# Nanobody design against a DUF4158 domain-containing protein

The target is a DUF4158 domain-containing protein from Poribacteria bacterium.

Target sequence: MPKPTASTTYFFTQAEHEILKSICAYMVGVPCDTALDIPVITIDTFVKQLPKTLRTQLRFALFLFQWAPVIFIGKLRHFTQLDPPDAVRYIDTWAKSRLGVRRKLFRGLRDIAFLGYYSAR

Starting nanobody, numbered sequentially: QVQLVESGGALVQPGGSLRLSCAASGFTFNIDITRWYRQAPGKEREWVAGINSIVNTTSYEDSVKGRFTISRDDARNTVYLQMNSLKPEDTAVYYCAAFVVDYSGFFRLYDYWGQGTQVTVSS

The predicted pose of the binder on its target:
Amino acid sequence: MPKPTASTTYFFTQAEHEILKSICAYMVGVPCDTALDIPVITIDTFVKQLPKTLRTQLRFALFLFQWAPVIFIGKLRHFTQLDPPDAVRYIDTWAKSRLGVRRKLFRGLRDIAFLGYYSAR
Amino acid sequence: QVQLVESGGALVQPGGSLRLSCAASGFTFNIDITRWYRQAPGKEREWVAGINSIVNTTSYEDSVKGRFTISRDDARNTVYLQMNSLKPEDTAVYYCAAFVVDYSGFFRLYDYWGQGTQVTVSS
Repeated sequence: MPKPTASTTYFFTQAEHEILKSICAYMVGVPCDTALDIPVITIDTFVKQLPKTLRTQLRFALFLFQWAPVIFIGKLRHFTQLDPPDAVRYIDTWAKSRLGVRRKLFRGLRDIAFLGYYSAR
Repeated sequence: QVQLVESGGALVQPGGSLRLSCAASGFTFNIDITRWYRQAPGKEREWVAGINSIVNTTSYEDSVKGRFTISRDDARNTVYLQMNSLKPEDTAVYYCAAFVVDYSGFFRLYDYWGQGTQVTVSS
């Protein structure tokens, strides 16, 4: 993809791109490196085509996922800063949550990561 | 309700060509990622090629680049895999898979798979 310019607009911020990149890495089981840049840009491109309500919900889900490790595993680190064992444990708390809304949000984040990864390949 | 049906698998000589078809019913190829996979005897299923209708791109596994071409015919609701310069190592069951987006609620991605079609490359 060409470099972002004033005429090229991403929906997600660079910080949110890093969150998506890390989610992709864990969901697919690949290293979190530049090979995931195109998958993440693909997610952003797709999300711009979605209804505004859903785009806002996805942004909120990313925010919760990034900032909530202290609540669910007691770590004073954001999701993207967790060591792999802690990140896996944290992800498991979402996947196996007793709260249906948490499971639904997690499945959405997982599925958008799969969309991005399999779109780019 | 959603169905994918592969066809076109055959026995061919090395260097030959074959076109696989993946016909869809129950959805229209427009908001999806359609991919071809293959599984050789005793091996794990591997990705071969993909067509992404969301961003209008195609992609290929390195060993098939330049030999295989994925395409879509919207009028026939069918995705094709044109396989040229076939080699014995291309022998496998070829599967069509569609990853279909649903956002009527929160975002979901559903996968659908065909039954597979046998391709055999042998002299």

All structures and binding outcomes here are computed predictions, and none comes from a measurement.

## CDR3 and its surroundings

The first variant makes the edit Asp111→Glu in the binder's CDR3, where the aspartate has no lasting contact with the target. It is expected to be a stronger binder than the starting design and becomes the best design so far. The glutamate makes no lasting contact either, although binder Arg35 gains a hydrogen bond to the backbone of target Tyr118. Any benefit is probably indirect.

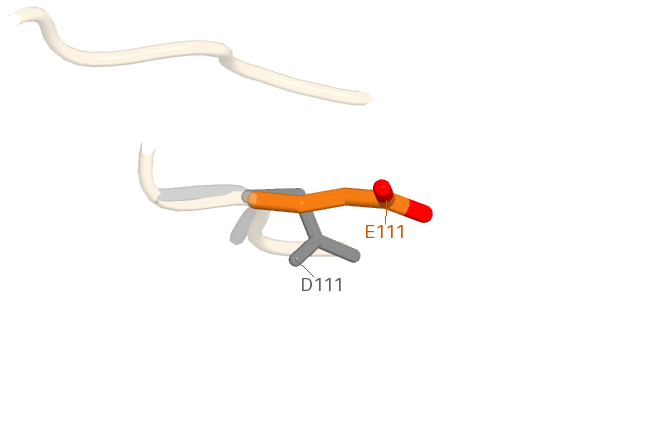
Binder Asp111→Glu, with the old side chain gray and the new one orange; target residues, blue in close-ups, are too distant to appear. These views use one predicted model apiece and draw its polar contacts as dashes; the text goes by what most predictions agree on, which may be fewer bonds.

Binder Thr34→Met in CDR1 comes together with Phe107→Ile in CDR3. Thr34 does not engage the target, while Phe107 lies against target Phe46, Asp111, Ile112 and Leu115. The prediction is a stronger binder, and both edits are carried forward. Met34 stays out of contact, and Ile107 meets target Leu58, Gly108 and Ile112. Target Thr42 gains a hydrogen bond from binder Asn52 and contact with binder Ile54. A compact aliphatic side chain may suit the hydrophobic surface at position 107, but neither edit can be credited alone.

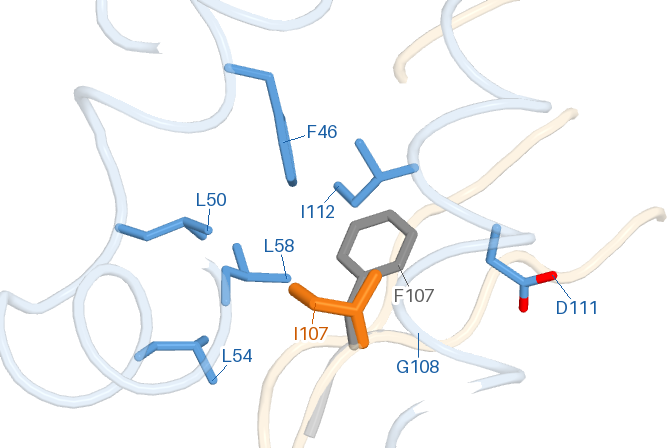
Binder Phe107→Ile among target Phe46, Leu58, Gly108 and Ile112.

Next are binder Arg35→Lys and Ile107→Leu. Arg35 touches target Tyr118 and hydrogen bonds to the backbone of target Arg121, despite their like charges; Ile107 touches target Leu58, Gly108 and Ile112. This variant is expected to be a weaker binder than the best design so far and is dropped. Lys35 bonds to the backbones of Tyr118 and Arg121, and Leu107 trades Gly108 for target Leu54. Binder Asn52 loses its bond to target Thr42, and binder Phe99 leaves Tyr118, suggesting that even these conservative edits shift how the nanobody sits.

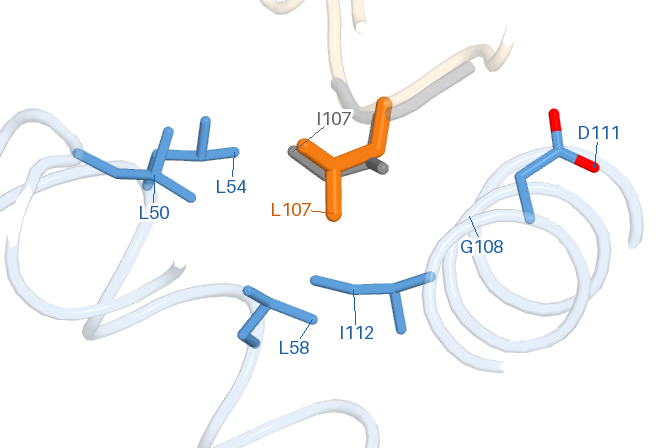
Binder Ile107→Leu beside target Leu54, Leu58, Gly108 and Ile112.

Another variant pairs binder Ile54→Ala in CDR2 with Tyr103→Phe in CDR3. Ile54 rests on target Thr42, Thr45, Phe46 and Leu115, and Tyr103 on target Phe46, Leu50, Pro51 and Leu54. A far weaker binder is expected, and neither edit is kept. The nanobody cannot be placed reliably, so its new contacts are unknown. Losing the isoleucine's hydrophobic bulk is a plausible cause, though the missing tyrosine hydroxyl could also matter.

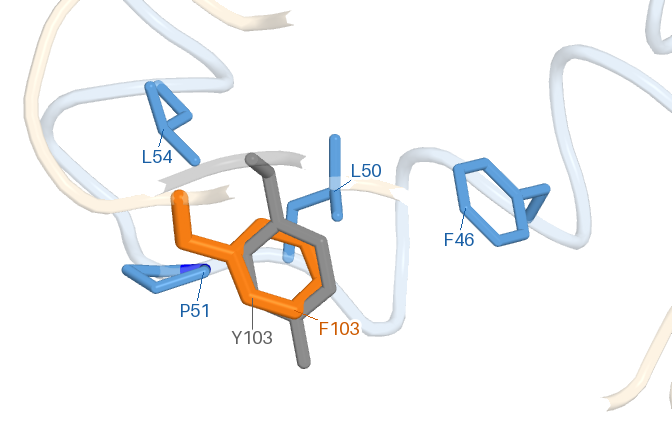
Binder Tyr103→Phe with target Phe46, Leu50, Pro51 and Leu54.

## CDR1 between target Phe46 and Arg121

Binder Arg35→Ser shortens the side chain that reaches target Tyr118 and Arg121. The variant is expected to be a weaker binder, so arginine stays. Serine only grazes Tyr118 and makes no bond to the Arg121 backbone. Hydrogen bonds from binder Trp47 to that backbone and from binder Asn52 to target Thr42 also disappear. The arginine's reach seems to be worth more than relief from the nearby positive charge.

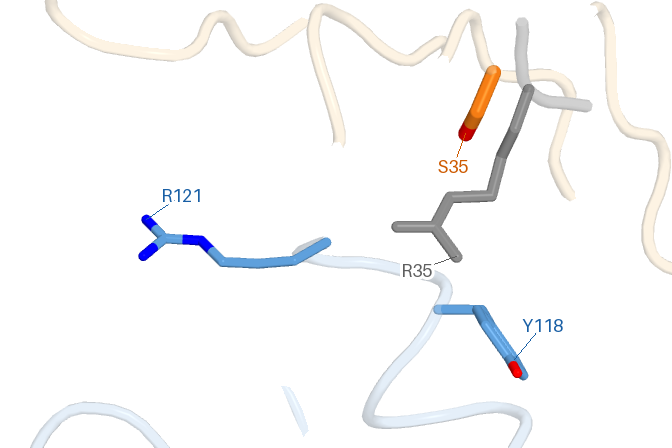
Binder Arg35→Ser next to target Tyr118 and Arg121.

Binder Asp32→Pro replaces a residue in faint contact with target Phe46 and Leu115. The result is a weaker predicted binder, and the edit is set aside. Proline holds no lasting contact with the target. So little contact is lost that the cause may lie in the loop itself, where proline restricts the backbone and removes an amide hydrogen.

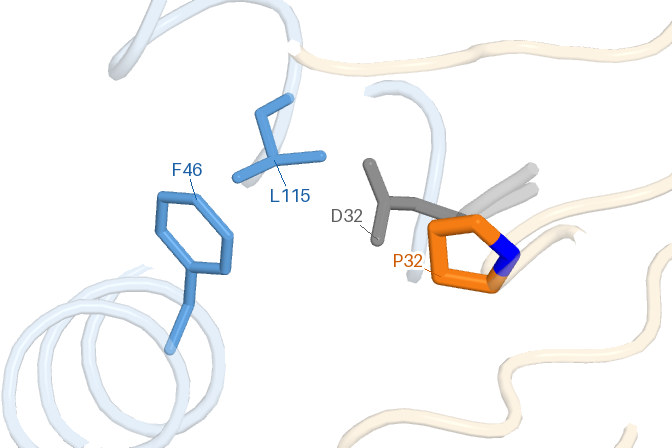
Binder Asp32→Pro near target Phe46 and Leu115.

Binder Asp32→Glu changes the same loosely engaged aspartate, alongside Ser53→Tyr at a CDR2 position with no lasting target contact. This variant is expected to be a stronger binder and becomes the best design so far. Glu32 settles against target Phe46, while Tyr53 remains off the target. Glutamate's extra methylene may help it reach the aromatic ring, although an indirect contribution from the tyrosine cannot be excluded.

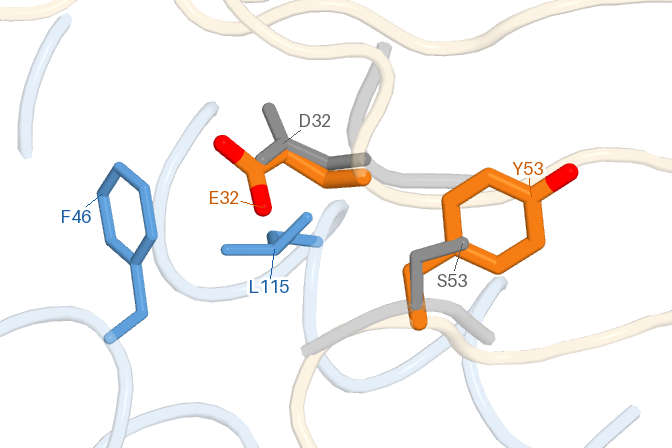
Binder Asp32→Glu and Ser53→Tyr with target Phe46 and Leu115.

## CDR3 around target Asp111

Binder Glu32→Val is combined with Arg108→Gly. Glu32 touches target Phe46, and Arg108 lies along target Arg107, close to both its positive charge and that of target Arg110. The pair is expected to give a much weaker binder and is discarded. Val32 contacts target Leu115 instead, and Gly108 just brushes target Asp111. Binder Ile33, Asn52 and Val55 lose their contacts with target Tyr118, Thr42 and Ile41, respectively. Glycine may loosen CDR3, or valine may displace CDR1.

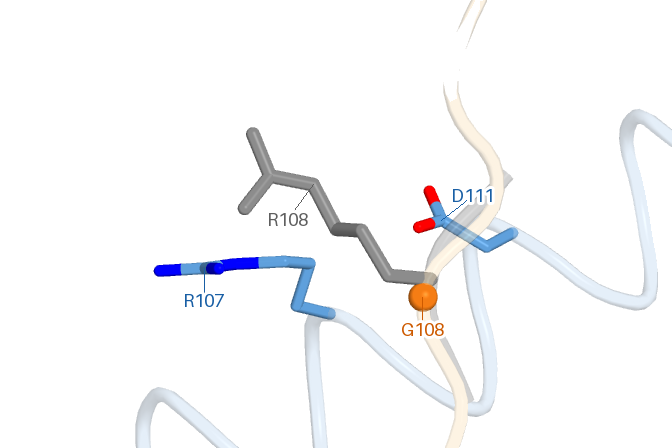
Binder Arg108→Gly beside target Arg107 and Asp111.

Binder Leu109→Asn alters a residue that sits against target Asp111, Phe114 and Leu115 and hydrogen bonds to Asp111 through its own backbone. A far weaker binder is predicted, so leucine is retained. Asparagine keeps that bond and adds another to the Asp111 backbone, but loses Phe114 and Leu115. Binder Ile33 also leaves target Leu115 and Tyr118. Extra hydrogen bonding apparently cannot replace nonpolar cover of this patch.

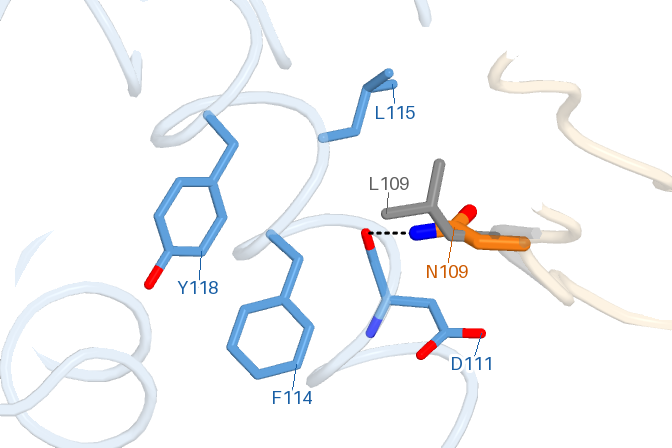
Binder Leu109→Asn with target Asp111, Phe114, Leu115 and Tyr118.

## CDR2 and the target's C-terminal end

The binder edits Asn52→Asp and Ile54→Leu come together. Asn52 hydrogen bonds to target Thr42 and the backbone of target Ser119, while Ile54 touches target Thr42, Thr45, Phe46 and Leu115. The variant is expected to be a much weaker binder and is not kept. Asp52 bonds to Ser119 but not Thr42, and Leu54 retains only Thr45 and Phe46. Aspartate lacks asparagine's donor amide and leucine branches differently, so either may undermine the bridge between these target helices.

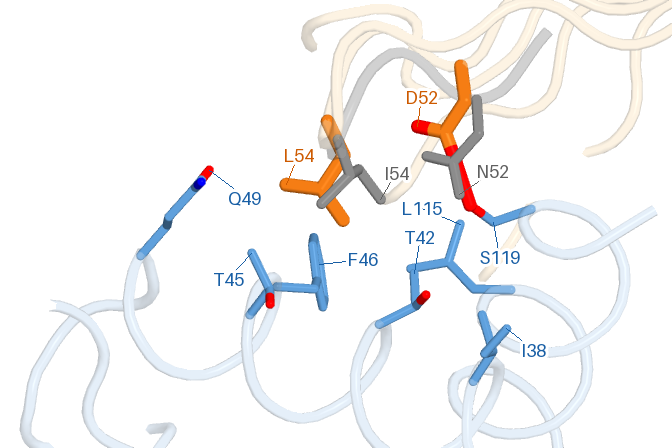
Binder Asn52→Asp and Ile54→Leu among target Thr42, Thr45, Phe46, Leu115 and Ser119.

Binder Val55→Ile enlarges a side chain resting on target Ile41 and Thr45. Predicted binding is essentially unchanged, and the best design so far keeps valine. Isoleucine preserves those contacts and also reaches target Ile38. The position seems to have room for the extra carbon without gaining much from it.

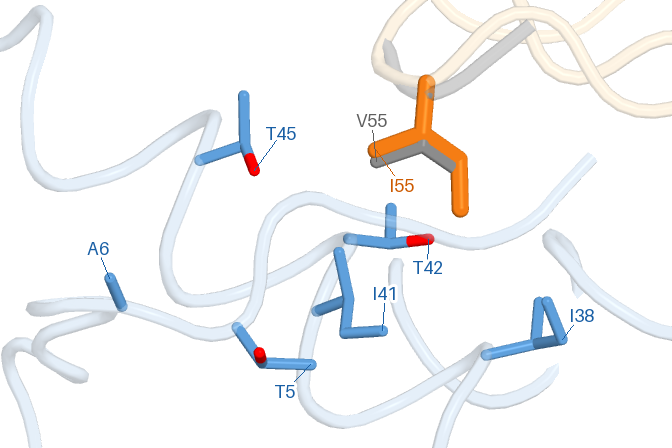
Binder Val55→Ile near target Ile38, Ile41 and Thr45.

Binder Arg35→Met is paired with Ser59→Asp. Arg35 touches target Tyr118 and bonds to the backbone of target Arg121, while Ser59 skims target Ala120 and Arg121. The expectation is a far weaker binder, and both edits are dropped. Asp59 meets Arg121 without forming a salt bridge, and Met35 keeps only a faint contact with Tyr118. Methionine cannot replace the arginine's hydrogen bond, which echoes the serine variant, though the aspartate may share responsibility.

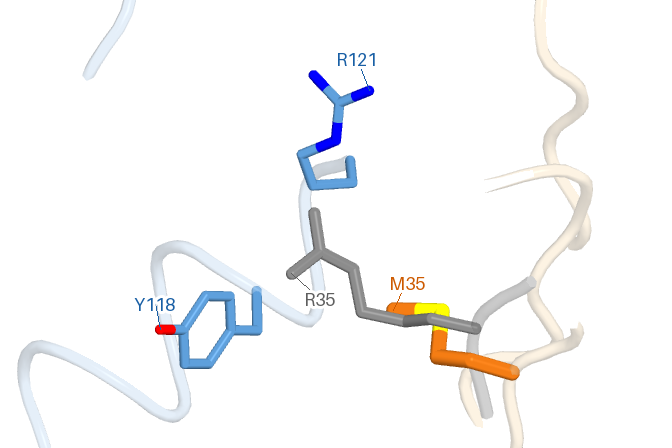
Binder Arg35→Met next to target Tyr118 and Arg121.

## CDR3 and CDR2 against the target helices

Binder Ile107→Tyr puts an aromatic ring where isoleucine meets target Leu58, Gly108 and Ile112. This is expected to be a much weaker binder, so isoleucine stays. Tyrosine keeps those contacts, adds target Leu50 and Leu54, and hydrogen bonds to the Leu54 backbone. These local gains do not explain the outcome. The larger ring may nudge the nanobody out of position, since binder Val55 loses target Ile41.

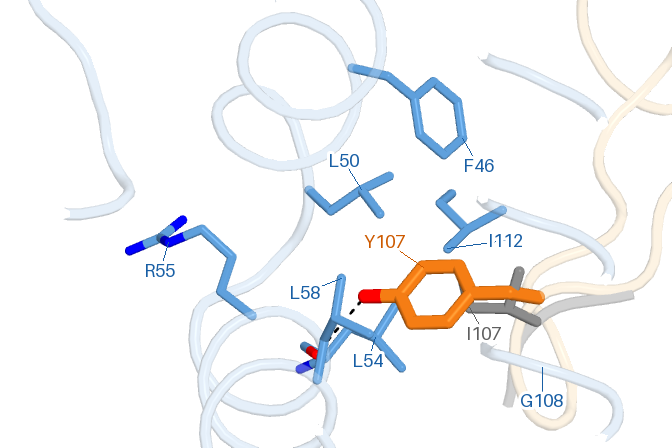
Binder Ile107→Tyr among target Leu50, Leu54, Leu58, Gly108 and Ile112.

Binder Arg108→Glu and Leu109→Tyr change neighbouring residues. Arg108 lies near target Arg107 and Arg110, and Leu109 covers target Asp111, Phe114 and Leu115. Together they are expected to make a weaker binder and are not carried forward. Glu108 forms a salt bridge with Arg107, while Tyr109 keeps the backbone bond to Asp111 but exchanges Leu115 for target Tyr118. Losing Leu115, as asparagine also did, may outweigh the better charge pairing, but the edits' effects cannot be separated.

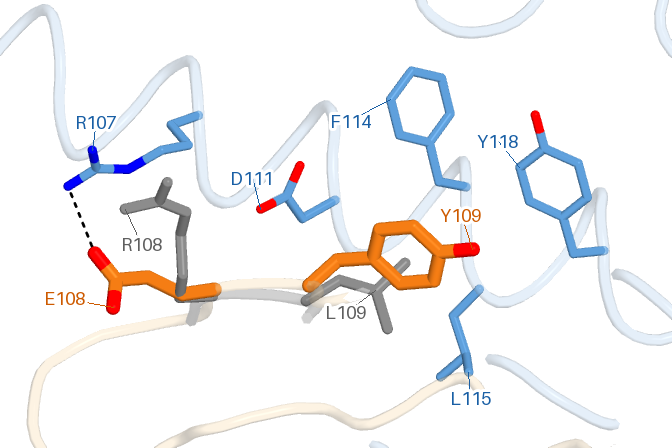
Binder Arg108→Glu and Leu109→Tyr with target Arg107, Asp111, Phe114, Leu115 and Tyr118.

Binder Asn52→Thr accompanies Val55→Leu. Asn52 links target Thr42 and Ser119 through hydrogen bonds, and Val55 touches target Ile41 and Thr45. A far weaker binder is predicted, leaving the best design so far unchanged. Thr52 only grazes Ser119, and Leu55 gives up valine's contacts for Thr42. Threonine is probably too short to span the gap, and leucine's shape may add to the loss.

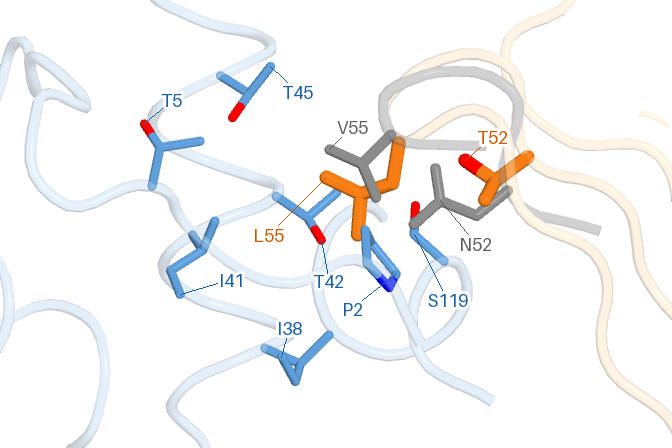
Binder Asn52→Thr and Val55→Leu beside target Ile41, Thr42, Thr45 and Ser119.

## The whole interface

The best design overall carries Asp32→Glu, Thr34→Met, Ser53→Tyr, Phe107→Ile and Asp111→Glu. It is expected to be a far stronger binder than the starting nanobody, and its interface is modelled with confidence.

Final sequence: QVQLVESGGALVQPGGSLRLSCAASGFTFNIEIMRWYRQAPGKEREWVAGINYIVNTTSYEDSVKGRFTISRDDARNTVYLQMNSLKPEDTAVYYCAAFVVDYSGFIRLYEYWGQGTQVTVSS

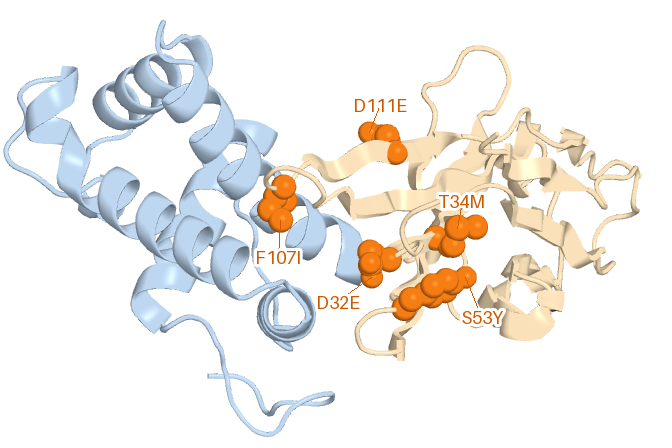
The final complex, with the target pale blue, the binder pale orange and side chains that differ from the start as orange spheres.

The predictions favor a binder that covers the target's hydrophobic helical surface with closely fitting side chains. In CDR3, that means a compact isoleucine at 107 against target Leu58 and Ile112, and a leucine at 109 over target Phe114 and Leu115. Binder Val101, Tyr103 and Phe106 extend this cover, though none is tested alone. Around target Phe46, the favored design places Ile54 and Glu32, while valine or isoleucine at 55 serves target Ile41 and Thr45 about equally well.

The favored polar contacts are binder Asn52, bridging target Thr42 and Ser119, and the long binder Arg35, reaching target Tyr118 and the Arg121 backbone. The predictions argue against proline at binder position 32, serine at 35, tyrosine at 107 and asparagine at 109, and paired edits suggest caution at 52, 54 and 108. They favor preserving fit and reach over simply adding hydrogen bonds or removing like charges.